Engineer: The target is a DUF211 domain-containing protein from the TACK group, possibly just one domain of it: MSETRESVLITRLVLDVLKPHQPDIVEFSKRLAGVKGVRRVDSSVLEMDAETETVKLIIDGNDLDVEVIGETIKALGGAIHSVDATVVEKIERKR

The starting nanobody, numbered sequentially along its chain, is: QVQLQESGGGLVQPGGSLRLSCAASGTIFSYYLMGWYRQAPGKERELVASIISDSILKYAESVEGRFTISRDNVKNTLYLQMNSLKPEDTAMYYCRDLSSGSWGQGTQVTVSS

Backbone model:
């Protein structure tokens, strides 16, 4: 009867991120797409200042690890201003 | 699967230098986003330096100007040159492949007089 296992997984994160101009948004996004569990990174520059850019990130994937994504953004020189949205899915495995 | 092995740690006097190495083996991932972390006793691991490309390097403020991250793609080795070492640099140092999240075993750096 109950070999059902339930997991609650993050499948989308929408982030407001402040990044330096280097790496550029293309390189920044490619690095994020390389993180385990990330399937898709949709990035847009919202505002461009003299030293930084504000970027909206929509990250889709399976079992996204917010800590690893945050550390990756930090390693790229970025900072998360806010987590603007998320999607969480309950997954029930039956055989 | 990337396997990471650090070396080069040791005991050094304040003002001294050490060069840490991190050898990568097994399945080789890109070295585009690798970094060095450290963990002092009773503290959380913290990012010390990351290498994004040969020309784009990032450092924690506490080590900027003293530490230099580099890599040798022929030897699949990541380096951390640590100069002007201070007692507060005492920690276990780890390399990490951020793509996979894999950690090395760590190498101890102790700076004391």
């Amino acid at each position: 009867m109950s070999e059902t296992r339930e997991s609650v997984l993050i499948t989308r994160l929408v982030l407001d991120v402040l990044k330096p101009h280097q790496p550029d948004i293309v390189e920044f996004s490619k690095r994020l797409a390389g993180v385990k569990g990330v399937r898709r990174v949709d990035s847009s520059v919202l505002e461009m200042d003299a030293e930084t850019e504000t970027v909206k990130l929509i990250i889709d994937g399976n079992d996204l690890d917010v800590e690893v994504i945050g550390e990756t953004i930090k390693a790229l020189g970025g900072a998360i201003h806010s987590v603007d949205a998320t999607v969480v899915e309950k997954i029930e495995r039956k055989r | 699967q990337v396997q990471l092995q650090e070396s080069g740690g040791g005991l050094v006097q304040p003002g001294g230098s050490l060069r840490l190495s991190c050898a990568a083996s097994g399945t080789i991932f890109s070295y585009y986003l690798m970094g060095w972390y450290r963990q002092a006793p009773g503290k959380e691991r913290e990012l010390v330096a990351s290498i994004i490309s040969d020309s784009i390097l990032k450092y924690a403020e506490s080590v900027e100007g003293r530490f230099t991250i580099s890599r040798d793609n022929v030897k699949n080795t990541l380096y951390l040159q640590m100069n002007s070492l201070k007692p507060e640099d005492t920690a276990m140092y780890y390399c990490r492949d951020l793509s996979s999240g894999s950690w090395g075993q760590g190498t101890q750096v102790t700076v004391s007089s």

Analyst: All structures and binding effects here are computed predictions, and none is a laboratory measurement.

Engineer: The binder's Arg96, in CDR3, only grazes the target's Val68. Would R96K be expected to raise or lower binding?

Analyst: Lower it, most likely. The variant has no reliable placement on the target. Lysine keeps the positive charge, so arginine's reach or broad guanidinium tip may matter.

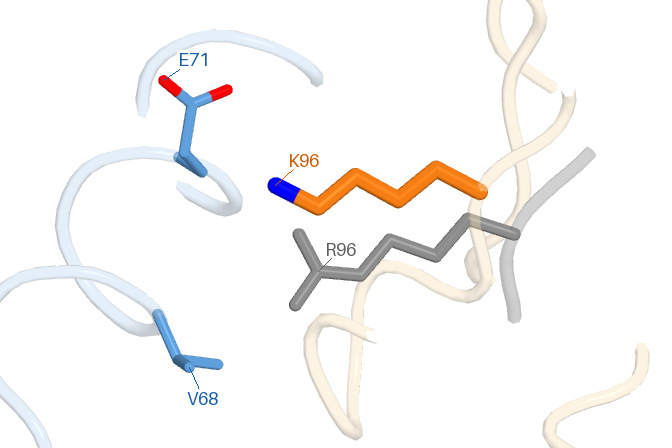
R96K near the target's Val68 and Glu71, with the old side chain gray, the new one orange and target residues blue. Here and below, any dashes link polar atoms that lie close in one sampled model; the discussion ignores those that don't recur across predictions.

Engineer: Leu33 in CDR1 rests against the target's Thr72 and Leu76. Is the L33W variant predicted to be a stronger binder?

Analyst: No, it's predicted to be weaker, and its position is uncertain. Tryptophan is probably too bulky against this helix.

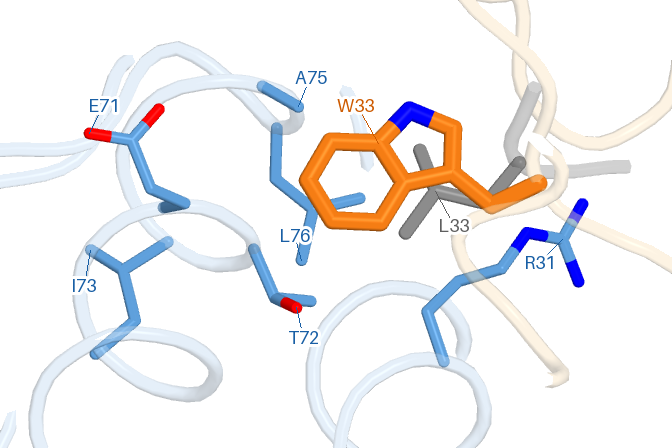
L33W laid onto the earlier pose, near the target's Thr72, Ala75 and Leu76.

Engineer: Leu98 in CDR3 lightly brushes the target's Val68, Thr72 and Ala75. Quick sanity check on L98F: gain, loss, or wash?

Analyst: A large predicted gain, and this becomes the parent sequence. Phe98 lies against the target's Glu71, Thr72 and Ala75. The binder's Leu33 also gains contact with Ala75, and its Tyr37 with Glu71. The flat ring seems to fill space that leucine leaves open, settling its neighbors onto the helix.

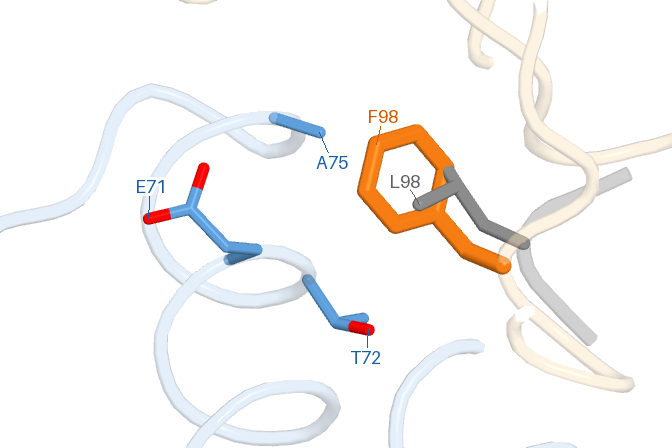
L98F with the target's Glu71, Thr72 and Ala75.

Engineer: With Phe98 covering those helix residues, would F98W be expected to raise or lower binding?

Analyst: Lower it sharply, most likely. No convincing complex emerges, which suggests the double ring exceeds the available room.

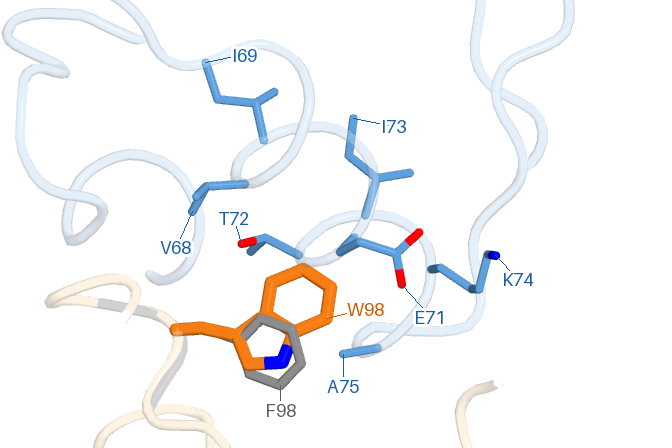
F98W laid onto the earlier pose, near the target's Glu71, Thr72 and Ala75.

Engineer: Ile56 in CDR2 contacts the target's Pro23, and Ser100 in CDR3 skims its Lys36. Is the I56L+S100T variant modelled as a stronger binder?

Analyst: Yes, it's predicted to be stronger, and both replacements enter the parent sequence. Leu56 reaches the target's Gln22 as well as Pro23, while Thr100 still only skims Lys36. Leucine's different branching may suit that loop, but neither replacement can take the credit alone.

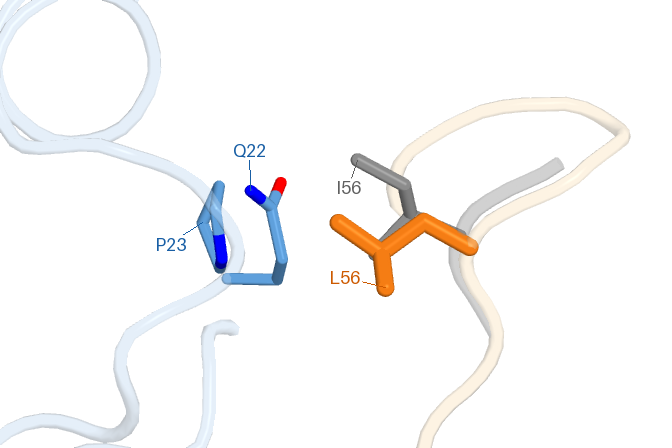
I56L with the target's Gln22 and Pro23.

Engineer: Tyr31 in CDR1 makes only faint contact with the target's Arg31. Y31G: gain, loss, or wash?

Analyst: A predicted wash, so the parent keeps tyrosine. Gly31 hydrogen-bonds to the target's Arg31 through its backbone. The ring appears to contribute little.

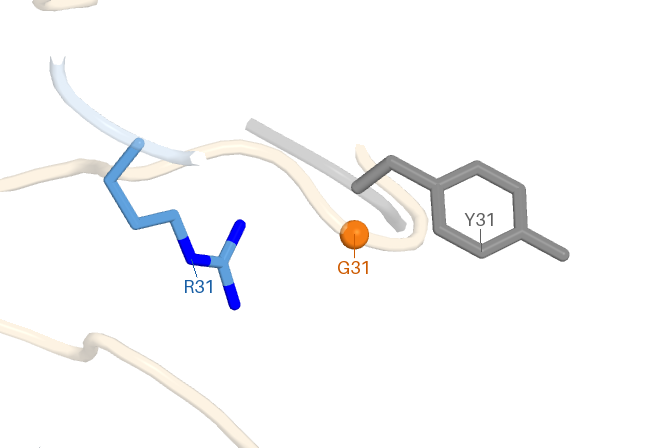
Y31G beside the target's Arg31.

Engineer: Phe98 sits against the target's Glu71, Thr72 and Ala75. Relative to the parent sequence, is F98Y predicted to raise or lower binding?

Analyst: Lower it considerably, most likely, with no dependable binding orientation. Tyrosine adds only a hydroxyl, which may crowd the site or become buried without a hydrogen-bond partner.

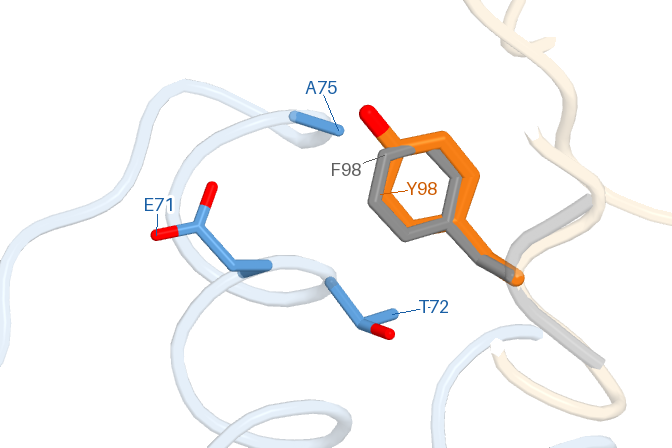
F98Y with the target's Glu71, Thr72 and Ala75.

Engineer: Ser50 in CDR2 touches the target's Ala75 and hydrogen-bonds to its backbone. In the current parent, Arg96 forms a salt bridge with the target's Glu67. Is S50L+R96W expected to be a stronger binder?

Analyst: No, it's predicted to be much weaker. Leu50 still touches Ala75 and Trp96 meets the target's Val68, but the hydrogen bond and salt bridge are gone. The binder's Tyr37, Leu47 and Leu56 also lose contact with the target's Glu71, Lys74 and Gln22, respectively. Hydrophobic contact seems a poor substitute for those polar links, though the two effects can't be separated.

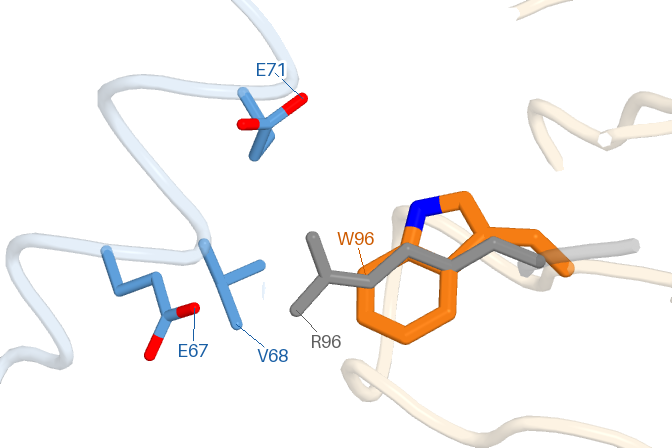
R96W with the target's Glu67, Val68 and Glu71.

Engineer: Again starting from Arg96 paired with the target's Glu67, is R96I a gain, loss, or wash?

Analyst: A large predicted loss, with no trustworthy placement. Isoleucine is short and uncharged, so it cannot form that salt bridge. Taken with the lysine result, this suggests the site needs both arginine's charge and its shape.

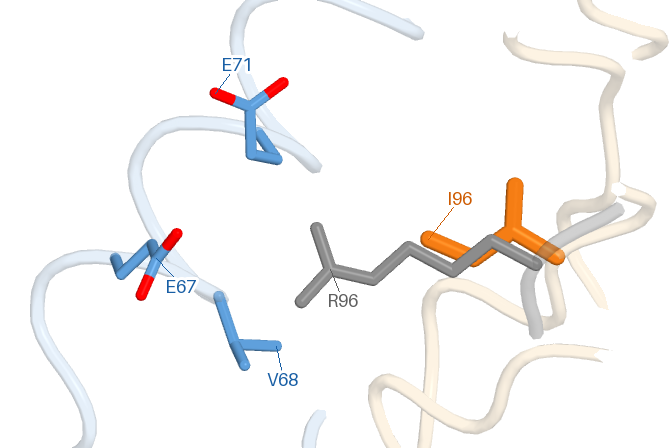
R96I with the target's Glu67, Val68 and Glu71.

Engineer: F98L restores the starting residue where phenylalanine meets the target's Glu71, Thr72 and Ala75. Would that be expected to raise or lower binding?

Analyst: Lower it substantially, most likely. Leu98 touches Glu71 and makes a backbone hydrogen bond to Thr72, but no longer rests against Thr72 or Ala75. The binder's Leu56 also loses the target's Gln22. The ring's broad coverage apparently matters in this parent too.

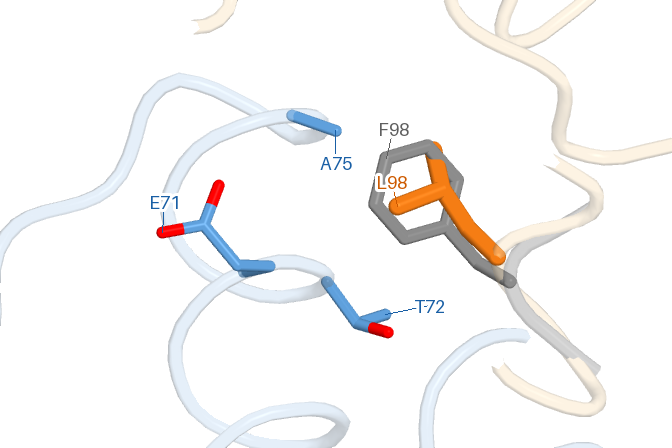
F98L with the target's Glu71, Thr72 and Ala75.

Engineer: F98G removes the side chain lying on that same patch. Is it predicted to be a stronger binder?

Analyst: No, it's expected to be far weaker, and the complex is poorly defined. Glycine probably leaves a gap over the helix and may make CDR3 more flexible.

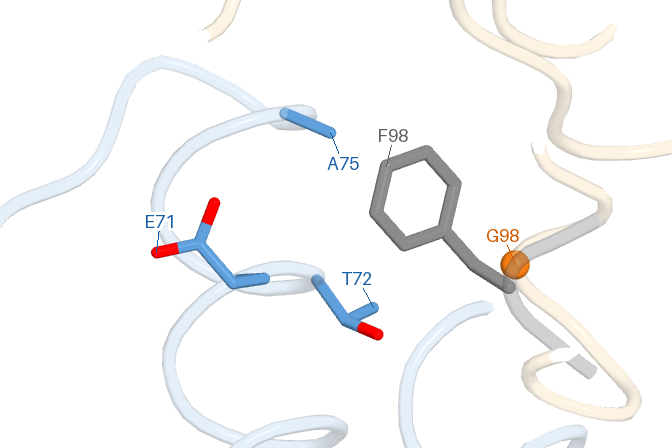
F98G laid onto the earlier pose, near the target's Glu71, Thr72 and Ala75.

Engineer: Ser99 in CDR3 shares a backbone-to-backbone hydrogen bond with the target's Lys36. Quick check on S99V: gain, loss, or wash?

Analyst: A predicted loss, so serine stays. Val99 keeps that bond and adds contact with the target's Gly34, so the contacts don't explain the drop.

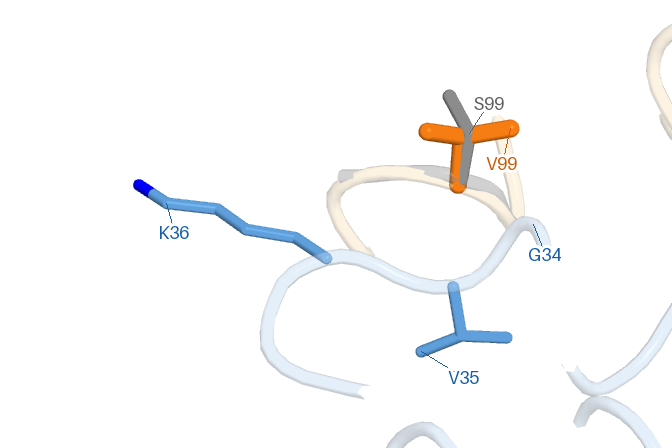
S99V with the target's Gly34, Val35 and Lys36.

Engineer: Phe98 still contacts the target's Glu71, Thr72 and Ala75. Now that the parent carries Leu56 and Thr100, is F98W predicted to raise or lower binding?

Analyst: Lower it sharply again, most likely, with no credible placement. Those other replacements apparently make no extra room for tryptophan.

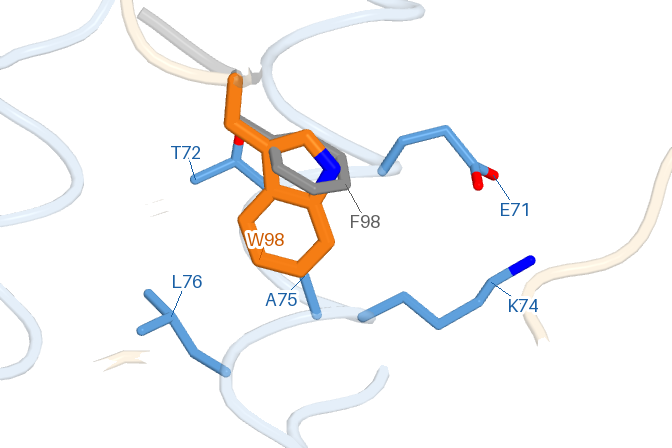
F98W laid onto the earlier pose, near the target's Glu71, Thr72, Lys74, Ala75 and Leu76.

Engineer: Phe98 covers that helix patch, while Thr100 just grazes the target's Lys36. Is the F98L+T100V variant modelled as a stronger binder?

Analyst: No, it's predicted to be much weaker, and its orientation is unresolved. F98L alone already gives a large predicted loss, so this says little about valine except that it doesn't compensate.

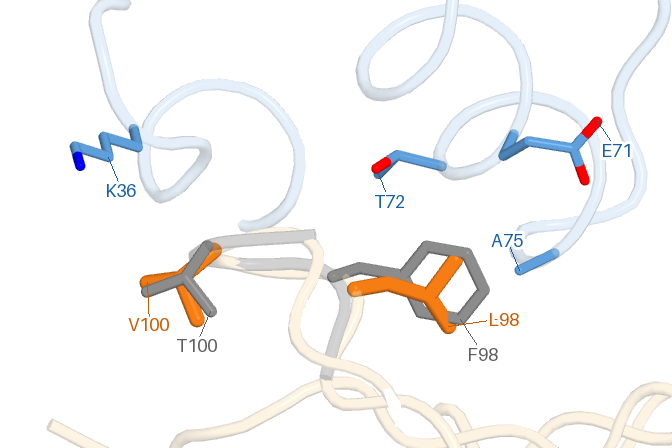
F98L+T100V with the target's Lys36, Glu71, Thr72 and Ala75.

Engineer: The binder's Tyr31 brushes the target's Arg31. Y31W: gain, loss, or wash?

Analyst: A wash in the predictions, and the parent is unchanged. Trp31 makes similarly slight contact. With glycine, tyrosine and tryptophan faring alike, this side chain probably bears little of the load.

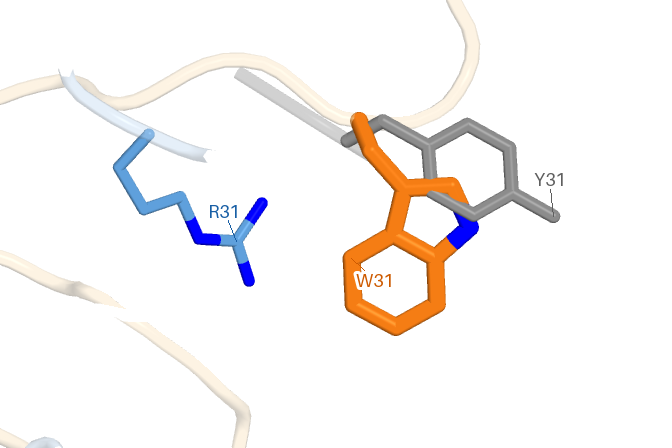
Y31W beside the target's Arg31.

Engineer: In this parent, Leu33 contacts the target's Leu76, and Leu56 its Gln22 and Pro23. Would L33P+L56A be expected to raise or lower binding?

Analyst: Lower it greatly, most likely, leaving no well-defined complex. Proline removes a backbone hydrogen-bond donor and may distort CDR1, while alanine shortens the reach toward the target's loop. Either or both could be responsible.

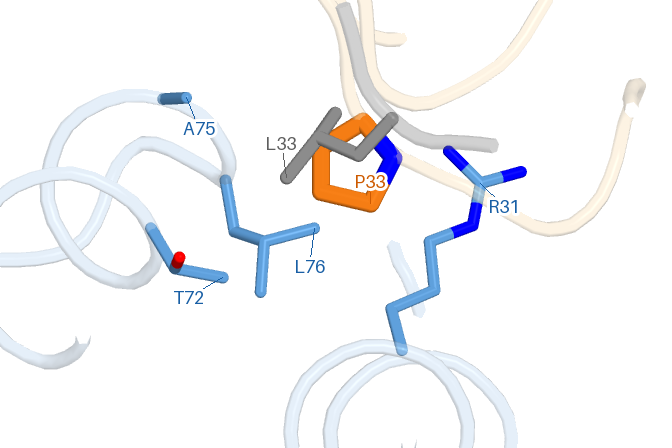
L33P with the target's Arg31, Thr72, Ala75 and Leu76.

Engineer: Ser50 sits against the target's Ala75, hydrogen-bonded to its backbone. Is the S50Y variant expected to be a stronger binder?

Analyst: No, it's predicted to be far weaker, with no reliable fit. Tyrosine also has a hydroxyl, but carries it much farther out on a bulky ring. This spot probably needs a small side chain that can bond at close range.

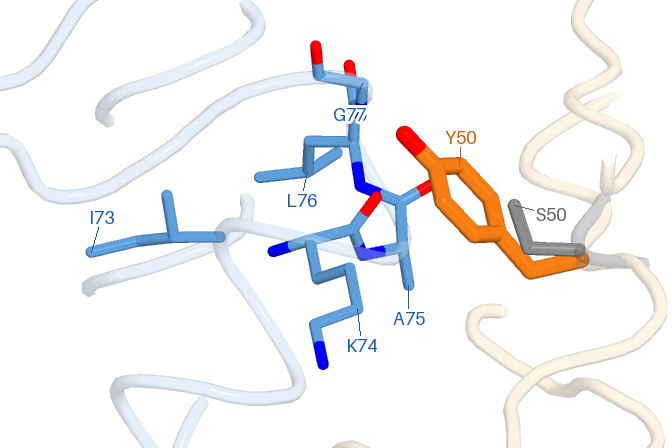
S50Y laid onto the earlier pose, near the target's Lys74, Ala75 and Leu76.

Engineer: Next to Ser50 and its bond to the target's Ala75, Ile52 in CDR2 contacts the target's Pro23 and Leu76 and makes a backbone hydrogen bond to its Arg31. S50L+I52D: gain, loss, or wash?

Analyst: A large predicted loss, and the binder shifts. Leu50 touches Ala75 without the hydrogen bond, and Asp52 trades isoleucine's contacts for a salt bridge with the target's Arg31. The binder's Arg96 gains contact and a salt bridge with the target's Glu71, but its Tyr37 loses Glu71 and its Leu47 loses Lys74. Its Asp54 also ends up near the target's like-charged Glu27. The new salt bridges seem unable to repay the lost fit, though neither replacement can be blamed alone.

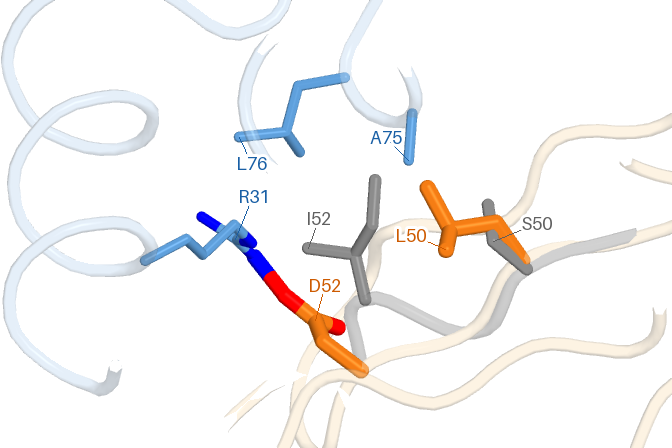
S50L+I52D with the old binder laid onto the new pose, near the target's Arg31, Ala75 and Leu76.

Engineer: Phe29 in CDR1 has no consistent contact with the target. Would F29I be expected to raise or lower binding?

Analyst: Raise it, most likely, and it joins the parent sequence. Ile29 has no consistent contact either, so the interface doesn't explain the gain. An effect on the shape of CDR1 is one possibility.

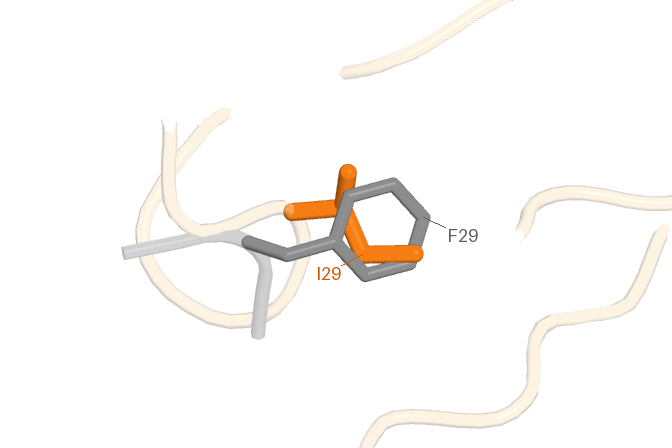
F29I, with no target residue close enough to be drawn.

Engineer: Which design comes out best overall?

Analyst: The one carrying F29I+I56L+L98F+S100T. It is predicted to bind far better than the starting nanobody, with a confidently modelled interface.

Its sequence is: QVQLQESGGGLVQPGGSLRLSCAASGTIISYYLMGWYRQAPGKERELVASIISDSLLKYAESVEGRFTISRDNVKNTLYLQMNSLKPEDTAMYYCRDFSTGSWGQGTQVTVSS

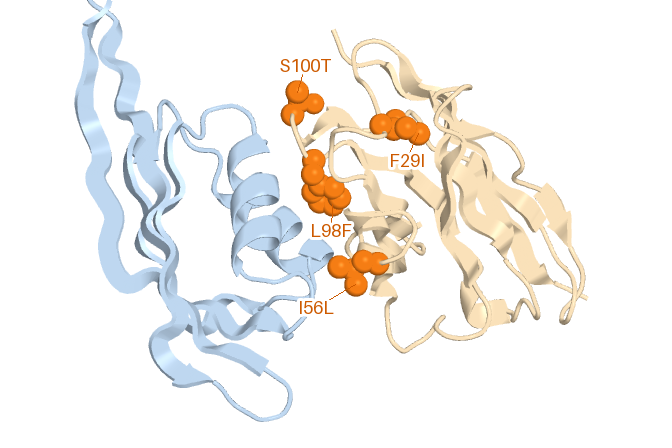
The whole final complex, with the target pale blue, the binder pale orange and side chains that differ from the start as orange spheres.

Engineer: What does this target want from a binder?

Analyst: The predictions favor close coverage of the target's helix from Glu67 to Leu76. Binder position 98 is the clearest case: phenylalanine lies over the target's Glu71, Thr72 and Ala75, and every smaller, larger or more polar alternative tried does much worse. Beside it, a medium hydrophobic side chain, Leu33, meets the target's Thr72, Ala75 and Leu76. The framework contributes too, with Tyr37 hydrogen-bonding to the target's Glu71 and Leu47 against its Lys74 and Ala75, though neither is varied here.

The favored polar links are the binder's Arg96 to the target's Glu67, its small Ser50 to the backbone of Ala75, and its Ser99 backbone to that of Lys36. In CDR2, the aliphatic Ile52 meets the target's Pro23 and Leu76, Leu56 covers Gln22 and Pro23, and Lys58 bonds to the backbone of Gln22 while touching Leu76 and Gly77. Binder position 31 tolerates very different sizes, with the final Tyr31 bonding to the target's Arg31 through its backbone. Isoleucine is favored at 29 despite lacking steady contact.

The predictions argue against large rings at binder positions 33 and 50, valine at 99, and replacing Arg96, even with lysine. They also disfavor variants that gain a hydrophobic contact or salt bridge while giving up the existing fit against the helix.